Nanobody variants against an ATP-cone domain-containing protein

The target is an ATP-cone domain-containing protein from Chloroflexota.

Target sequence: MEKTILALHPDPTKQGVQIEKSKYDVVRSAIIAMLKSNGSMSFTDLGNAVEDRLRKSFDGSILWYYTTVKLDLEARKEIRRVPKTSPQMIELAG

Starting nanobody, numbered sequentially along the chain: QVQLQESGGGLVQAGGSLRLSCTTSGFTLDNYFISWFRQAPGEEREFVGRIGDDPALNRYADSVKGRFTISRDNAKNTFYLQMNSLKTEDTAVYYCAAFALMENKYYWGQGTQVTVSS

Folding the sequences together gives this model.
């Protein structure tokens, strides 16, 4: 049986979603790597970059997993929205 | 409420150009991906491109790279698909779609027909 992780939602009124740990780790690693290399990135630019990195090797909807893992990382405070930005800019939290 | 409306489809000769528009309302762009898809008769819906905030980070399907360009007019809440060097295999219904981050789902326009004749 494949190991899963509960991907959290930053809104405490919403339930998380169980996803495959292997896919979570791959997407998380891509998000962190992009932010380390580029500093802050907008939500859409980060998503496009993650998809471009993973498109040849990932089984499933990259955009769905990207948004799911991105929300989890925000909930866990590993990444954060830069205040008062439009478009939404994302950076490493620490 | 989230709404997308495509326009600009029509009949065009191979080698020609056409510009599609997608007018959006009912959402803030911070929480959405805006993409173009297409569907030819008897085929599955195919990704065409997705706009980023930096044009250098726009994504395009391999089949349209170098020929199609996505852009936006922030003042009009409108996204564009500029299609150049059109081929008969580009014939399809073209859809504008918004992927909602907080809902993990797509909202679709009704589509606009593009027909490329030889």
């Amino acid at each position: 049986m494949e190991k899963t992780i509960l991907a959290l939602h930053p809104d405490p009124t919403k339930q998380g979603v169980q996803i495959e740990k292997s896919k979570y780790d791959v997407v998380r690693s891509a998000i962190i790597a992009m932010l380390k290399s580029n500093g802050s990135m907008s939500f859409t630019d980060l998503g496009n970059a993650v998809e471009d990195r993973l498109r040849k090797s990932f089984d499933g909807s990259i955009l769905w997993y990207y948004t799911t893992v991105k929300l989890d990382l925000e909930a866990r405070k590993e990444i954060r929205r830069v205040p008062k930005t439009s478009p939404q800019m994302i950076e490493l939290a620490g | 409420q989230v709404q997308l409306q495509e326009s600009g489809g029509g009949l065009v000769q191979a080698g020609g150009s056409l510009r599609l528009s997608c007018t959006t309302s009912g959402f803030t762009l911070d929480n959405y991906f805006i993409s173009w898809f297409r569907q030819a008769p008897g085929e599955e819906r195919e990704f065409v491109g997705r706009i980023g905030d930096d044009p250098a980070l726009n994504r395009y399907a391999d089949s349209v790279k170098g020929r199609f360009t996505i852009s936006r007019d922030n003042a009009k809440n409108t996204f564009y698909l500029q299609m150049n060097s059109l081929k008969t295999e580009d014939t399809a219904v073209y859809y504008c779609a918004a992927f909602a981050l907080m809902e993990n789902k797509y909202y679709w326009g009704q589509g606009t027909q593009v027909t490329v004749s030889s």

All structures and effects on binding described here are a prediction model's estimates, not measurements.

Round 1. What does F99D, in the binder's CDR3, do to the starting design? Result: A large predicted loss. Phe99 rests against target Leu63 and Thr67, whereas the aspartate variant has no reliably modelled binding position. A charge is probably costly to bury against this largely nonpolar patch. The starting design stays.

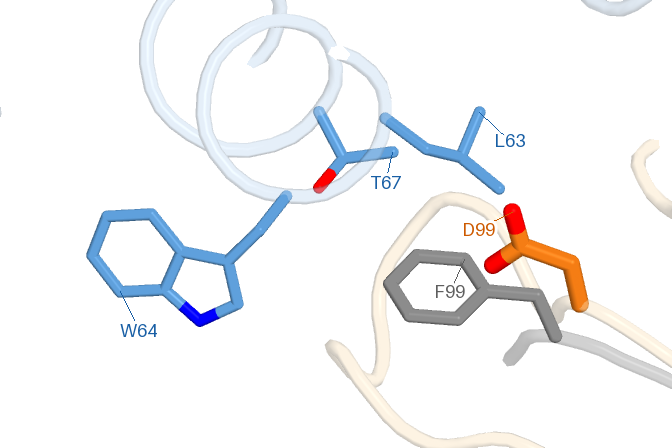
F99D laid onto the earlier pose, with the old side chain gray, the new one orange, and target Leu63, Trp64 and Thr67 blue. These views use one predicted model apiece and draw its polar contacts as dashes; the text follows the consensus of the predictions, so the two can differ.

Round 2. How does the binder respond to R59E, a charge reversal in CDR2? Result: The variant scores far below the starting design and is dropped. Arg59 touches target Asn48 and forms a salt bridge with Glu51, though it also lies near target Arg55. With glutamate, no convincing complex emerges. The likely cause is that attraction to Glu51 turns into repulsion.

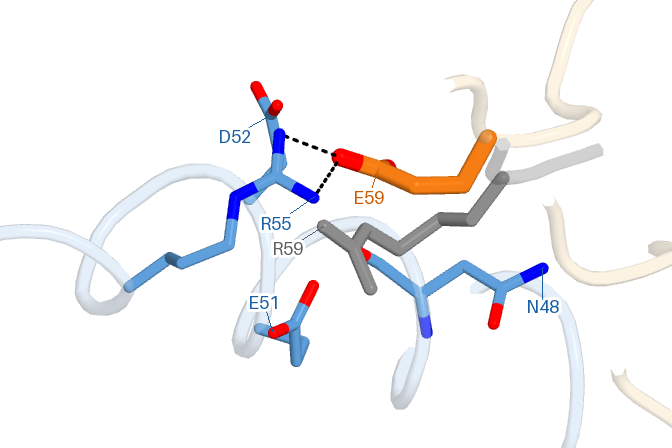
R59E beside target Asn48, Glu51, Asp52 and Arg55.

Round 3. What follows from L57F in the binder's CDR2? Result: The change is predicted to improve binding. Leu57 packs against target Asp45 and has a backbone hydrogen bond with Asn48. Phe57 keeps both and also reaches target Met41 and Ala49, while binder Ile51 gains a backbone hydrogen bond with Asn48. The broad ring seems to cover nonpolar surface that leucine misses. L57F is carried forward.

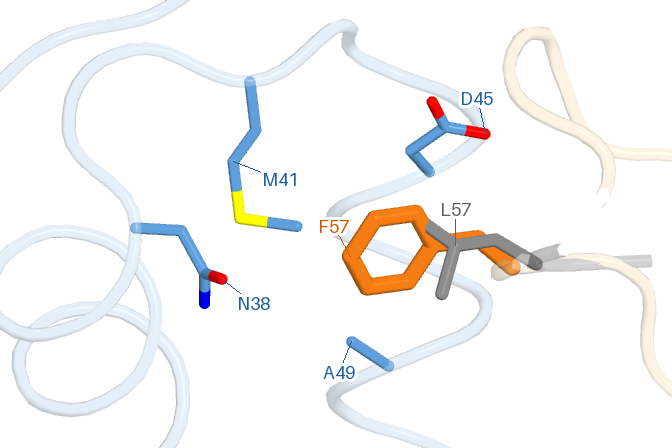
L57F with target Asn38, Met41, Asp45 and Ala49.

Round 4. And F57I, at the same position? Result: The modelled interaction gets weaker than in the best design so far. Isoleucine retains the contacts with target Asp45 and Asn48 but gives up Met41 and Ala49, and binder Ile51 loses its hydrogen bond. This undoes the previous round's gains, supporting the idea that the ring's reach matters. Phe57 stays.

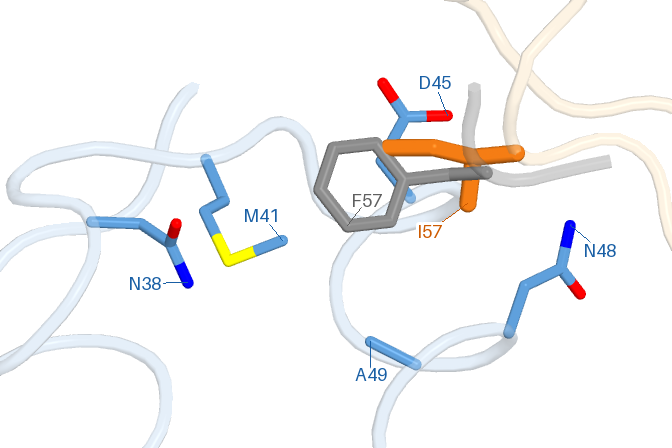
F57I with target Met41, Asp45, Asn48 and Ala49.

Round 5. How does Y32Q, in the binder's CDR1, fare? Result: A predicted gain. Tyr32 only grazes target Thr44, whereas Gln32 forms a backbone hydrogen bond with it. Binder Asn31 also settles against target Phe43 and Gln88, and binder Asn104 against target Thr67. Removing a bulky, little-used ring may let the loop sit closer. Y32Q is kept alongside L57F.

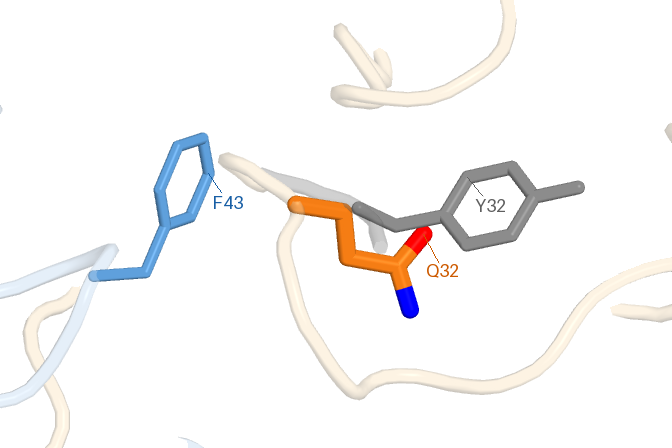
Y32Q near target Phe43.

Round 6. What is the effect of L101F in the binder's CDR3? Result: It scores above the best design so far. Leu101 contacts target Phe43, Thr67 and Leu71. Phe101 leaves Phe43 and lies along Trp64, Thr67, Thr68 and Leu71, one face of a target helix. That wider coverage apparently outweighs losses elsewhere: binder Asn31 parts from target Gln88, and binder Asn104 stops packing against Thr67. L101F is carried forward too.

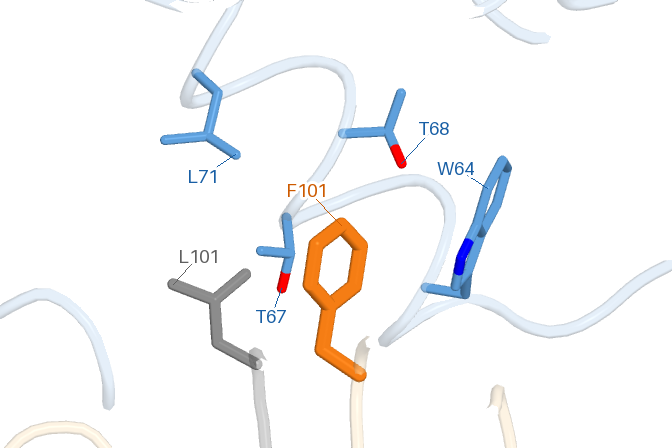
L101F with target Trp64, Thr67, Thr68 and Leu71, the old binder laid onto the new pose.

Round 7. What about Y106R, further along the binder's CDR3? Result: The change is predicted to be neutral and is not kept. Tyr106 just brushes target Leu63, and arginine finds no lasting partner. Other contacts are traded. For example, binder Asp62 gains a salt bridge with target Arg55, while binder Phe99 loses target Leu63 and Trp64. Position 106 seems to contribute little directly.

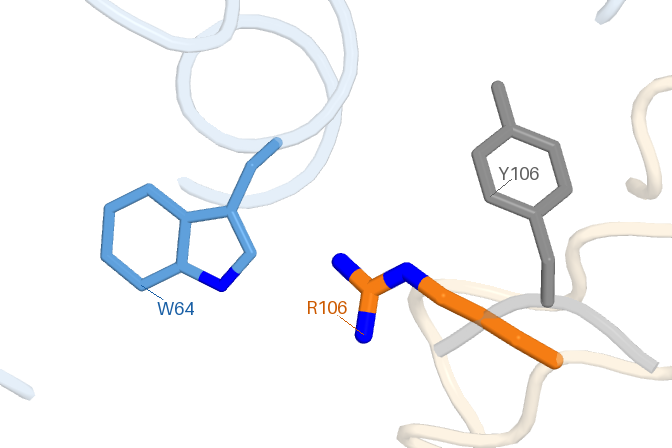
Y106R near target Trp64, the old binder laid onto the new pose.

Round 8. What does N31L do in the binder's CDR1? Result: It is predicted to impair binding severely. Asn31 lies against target Phe43, which might seem a good neighbour for leucine, yet the variant cannot be placed on the target with confidence. That contact does not explain so large a loss. Asn31 stays.

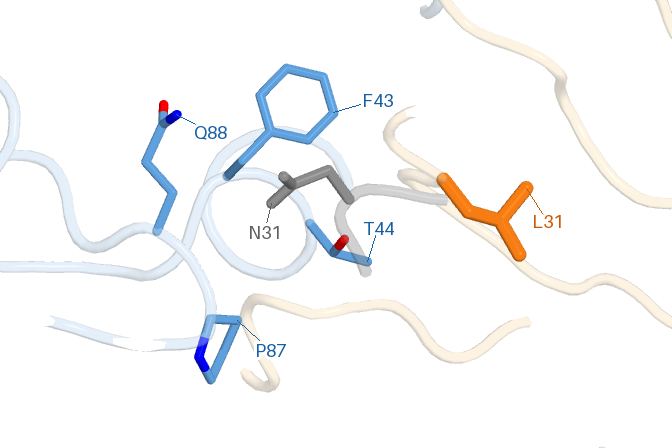
N31L laid onto the earlier pose, with target Phe43, Thr44, Pro87 and Gln88.

Round 9. How does F99I, in the binder's CDR3, compare? Result: It scores about level with the best design so far. Isoleucine meets target Leu63 and Trp64, as Phe99 now does, suggesting that a nonpolar side chain suffices without a ring. The binder shifts, however. Among other exchanges, its Asp30 gains a salt bridge with target Arg81, and its Gln32 loses the hydrogen bond with target Thr44. Phe99 is retained.

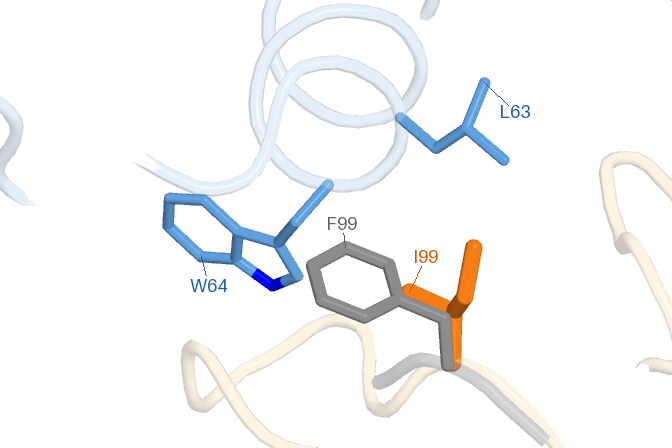
F99I with target Leu63 and Trp64, the old binder laid onto the new pose.

Round 10. What happens with D54H in the binder's CDR2? Result: Predicted binding is essentially unchanged. Both residues form a backbone hydrogen bond with target Asp45, which probably depends little on the binder's side chain. Target Arg55 gains a salt bridge with binder Asp62 but also comes near the like charge of binder Lys65. Asp54 stays.

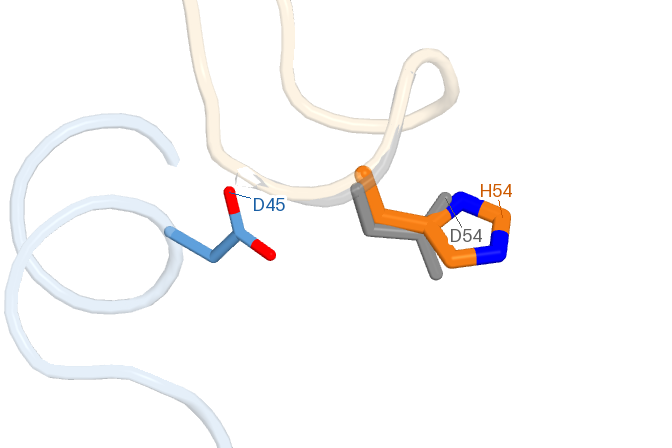
D54H beside target Asp45.

Round 11. What comes of F101Y, which adds a hydroxyl to this CDR3 ring? Result: Neither a predicted gain nor a loss. Binder Tyr101 covers the same target helix face and adds a hydrogen bond to Thr68, and binder Asp62 pairs with target Arg55. The new hydrogen bond may only repay the cost of taking the hydroxyl out of water. Phe101 remains.

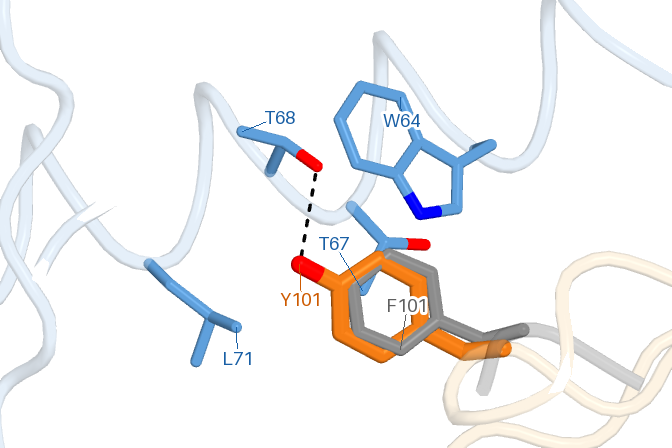
F101Y with target Trp64, Thr67, Thr68 and Leu71.

Round 12. And F57Y, the same substitution in the binder's CDR2? Result: The modelled interaction is about as strong as before. Tyrosine preserves the packing against target Met41, Asp45 and Ala49 and the backbone hydrogen bond with Asn48. Since both rings score above leucine and isoleucine, aromatic shape appears to be what counts. Phe57 is retained.

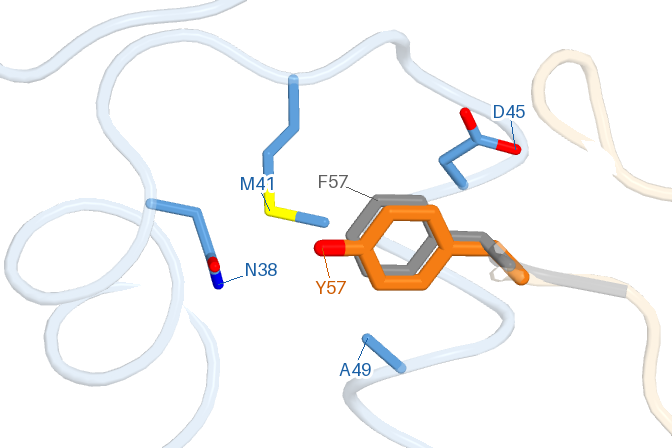
F57Y with target Asn38, Met41, Asp45 and Ala49.

Round 13. How does the binder respond to D53H in CDR2? Result: The change is predicted to be neutral. Asp53 fits against target Ser42 and Pro87, hydrogen-bonds to Ser42, and has a backbone hydrogen bond with the similarly charged target Asp45. Histidine keeps the packing and the backbone bond, but the Ser42 bond goes, as does the one between binder Gln32 and target Thr44. Relief of charge repulsion may offset these losses. Asp53 stays.

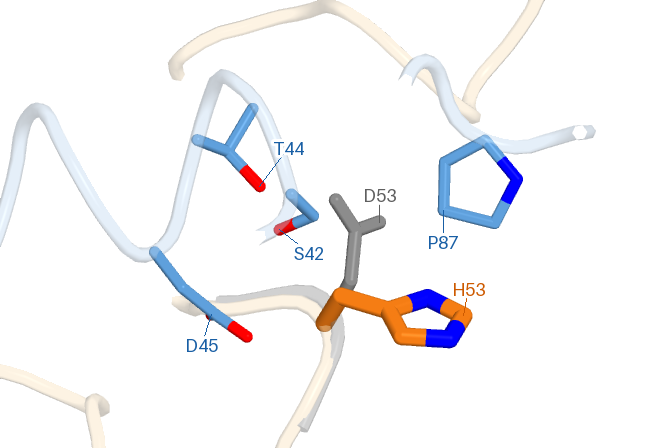
D53H with target Ser42, Thr44, Asp45 and Pro87.

Round 14. What is the effect of L29S in the binder's CDR1? Result: A large predicted loss. Leu29 has no persistent contact with the target, so interface contacts cannot explain why the serine variant yields no dependable complex. This residue often points into an antibody's core, and it may anchor the loop carrying binder Asn31, Gln32 and Phe33. Leu29 is retained.

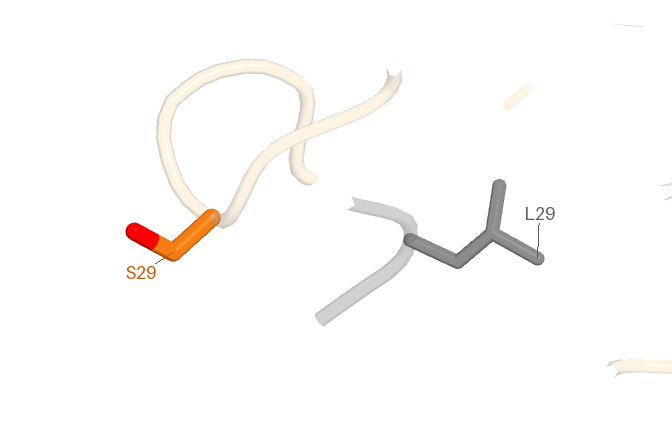
L29S laid onto the earlier pose, with no target residue close enough to draw.

Round 15. What does N104D do in the binder's CDR3? Result: It scores about the same as the best design so far. Aspartate stays against target Trp64 but lacks the hydrogen bond that Asn104 makes to target Ser61, so that bond is probably worth little. The change is not kept.

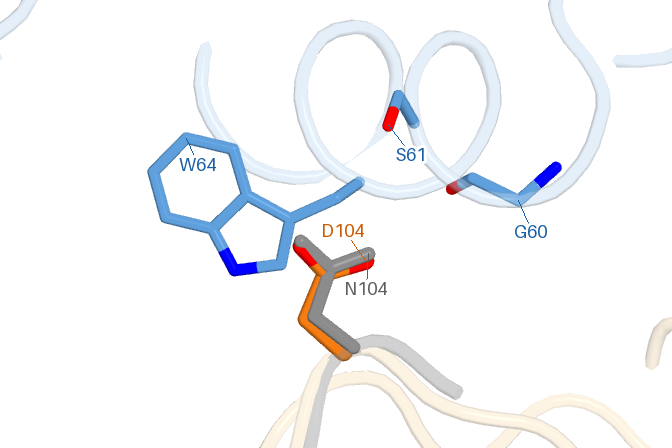
N104D with target Gly60, Ser61 and Trp64.

Round 16. How does F33L, in the binder's CDR1, fare? Result: It is predicted to be deleterious. Phe33 nestles among target Phe43, Thr44, Gly47, Leu63 and Tyr66, while leucine touches only Thr44 and Asn48. Binder Arg59 and Phe101 gain contacts, but Gln32 and Ile51 lose their backbone hydrogen bonds, and Phe57 loses target Ala49. Leucine presumably cannot fill the hollow over Gly47 as the ring does. Phe33 stays.

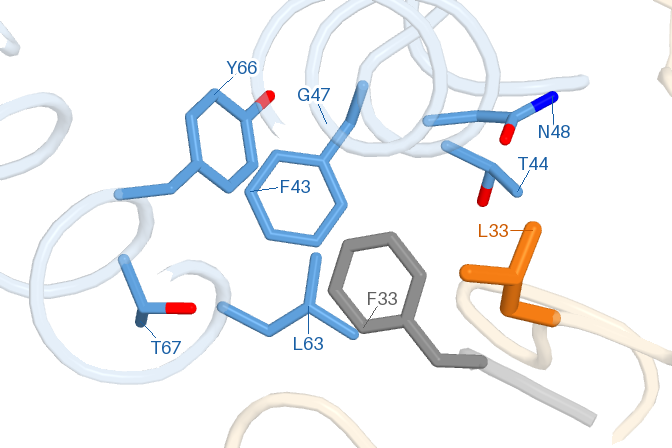
F33L with target Phe43, Thr44, Gly47, Asn48, Leu63 and Tyr66.

Round 17. What follows from D53M in the binder's CDR2? Result: Predicted binding hardly moves. Methionine keeps the packing against target Ser42 and Pro87 and the backbone hydrogen bond with Asp45, and binder Asp30 now touches Pro87. As with histidine, losing the Ser42 hydrogen bond may be balanced by losing the repulsion. Asp53 remains.

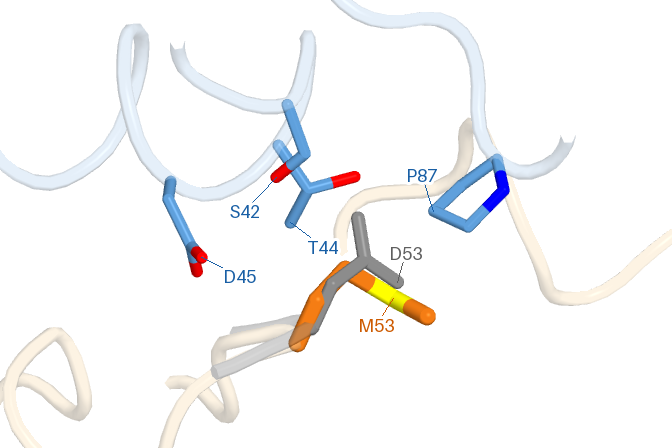
D53M with target Ser42, Thr44, Asp45 and Pro87.

Round 18. What about D54R, a charge reversal in the binder's CDR2? Result: The modelled interaction is much the same. Arginine keeps the backbone hydrogen bond with target Asp45 but forms no salt bridge with it. With aspartate, histidine and arginine scoring alike, this side chain probably faces solvent. The change is set aside.

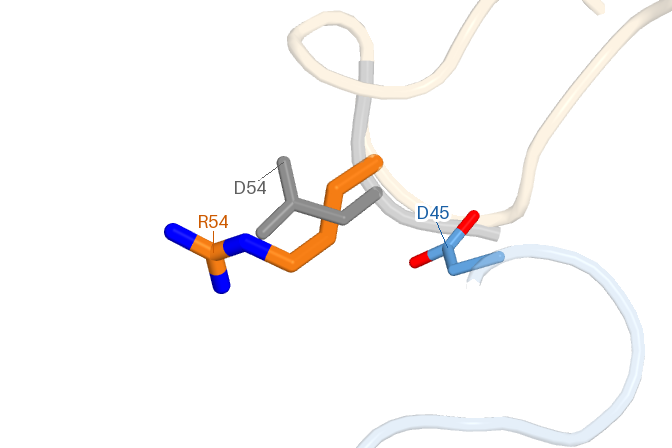
D54R beside target Asp45.

Round 19. And D53K, a charge reversal at the neighbouring binder position? Result: The variant scores far below the best design so far and is dropped. Asp53 sits against target Ser42 and Pro87, near Asp45, but with lysine no trustworthy arrangement is found. The contacts leave this unexplained, since lysine might be expected to attract Asp45. Histidine and methionine are tolerated, so the problem may be confining a full positive charge here.

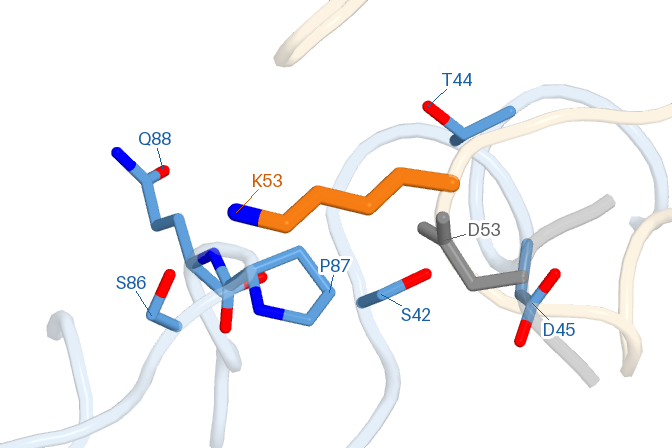
D53K laid onto the earlier pose, with target Ser42, Asp45, Pro87 and their neighbours.

The best design overall carries Y32Q+L57F+L101F. It scores far above the starting design, and its interface is predicted with confidence.

Final sequence: QVQLQESGGGLVQAGGSLRLSCTTSGFTLDNQFISWFRQAPGEEREFVGRIGDDPAFNRYADSVKGRFTISRDNAKNTFYLQMNSLKTEDTAVYYCAAFAFMENKYYWGQGTQVTVSS

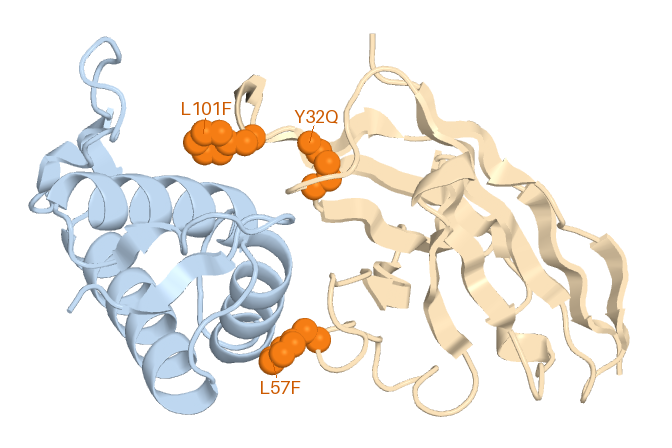
The final complex, with the target pale blue, the binder pale orange and the side chains of Y32Q+L57F+L101F as orange spheres.

What does this target want from a binder? The predictions favor aromatic rings at three binder positions: phenylalanine at 33, over target Gly47 and its neighbours; phenylalanine or tyrosine at 57, reaching target Met41 and Ala49; and either ring at 101, along the target helix from Trp64 to Leu71. Binder position 99 suits a nonpolar side chain, phenylalanine or isoleucine, against target Leu63 and Trp64.

Around this core, they favor glutamine over tyrosine at binder position 32, and arginine at 59, which in the final model pairs with target Glu51 and Asp52. Binder Arg50 also pairs with Glu51, though no round tests it. Binder positions 54, 104 and 106 tolerate the changes tried without predicted benefit, and 53 accepts aspartate, histidine or methionine.

The predictions argue against smaller aliphatic side chains at binder positions 33, 57 and 101, and more strongly against a negative charge at 59 or 99, lysine at 53, leucine at 31 and serine at 29.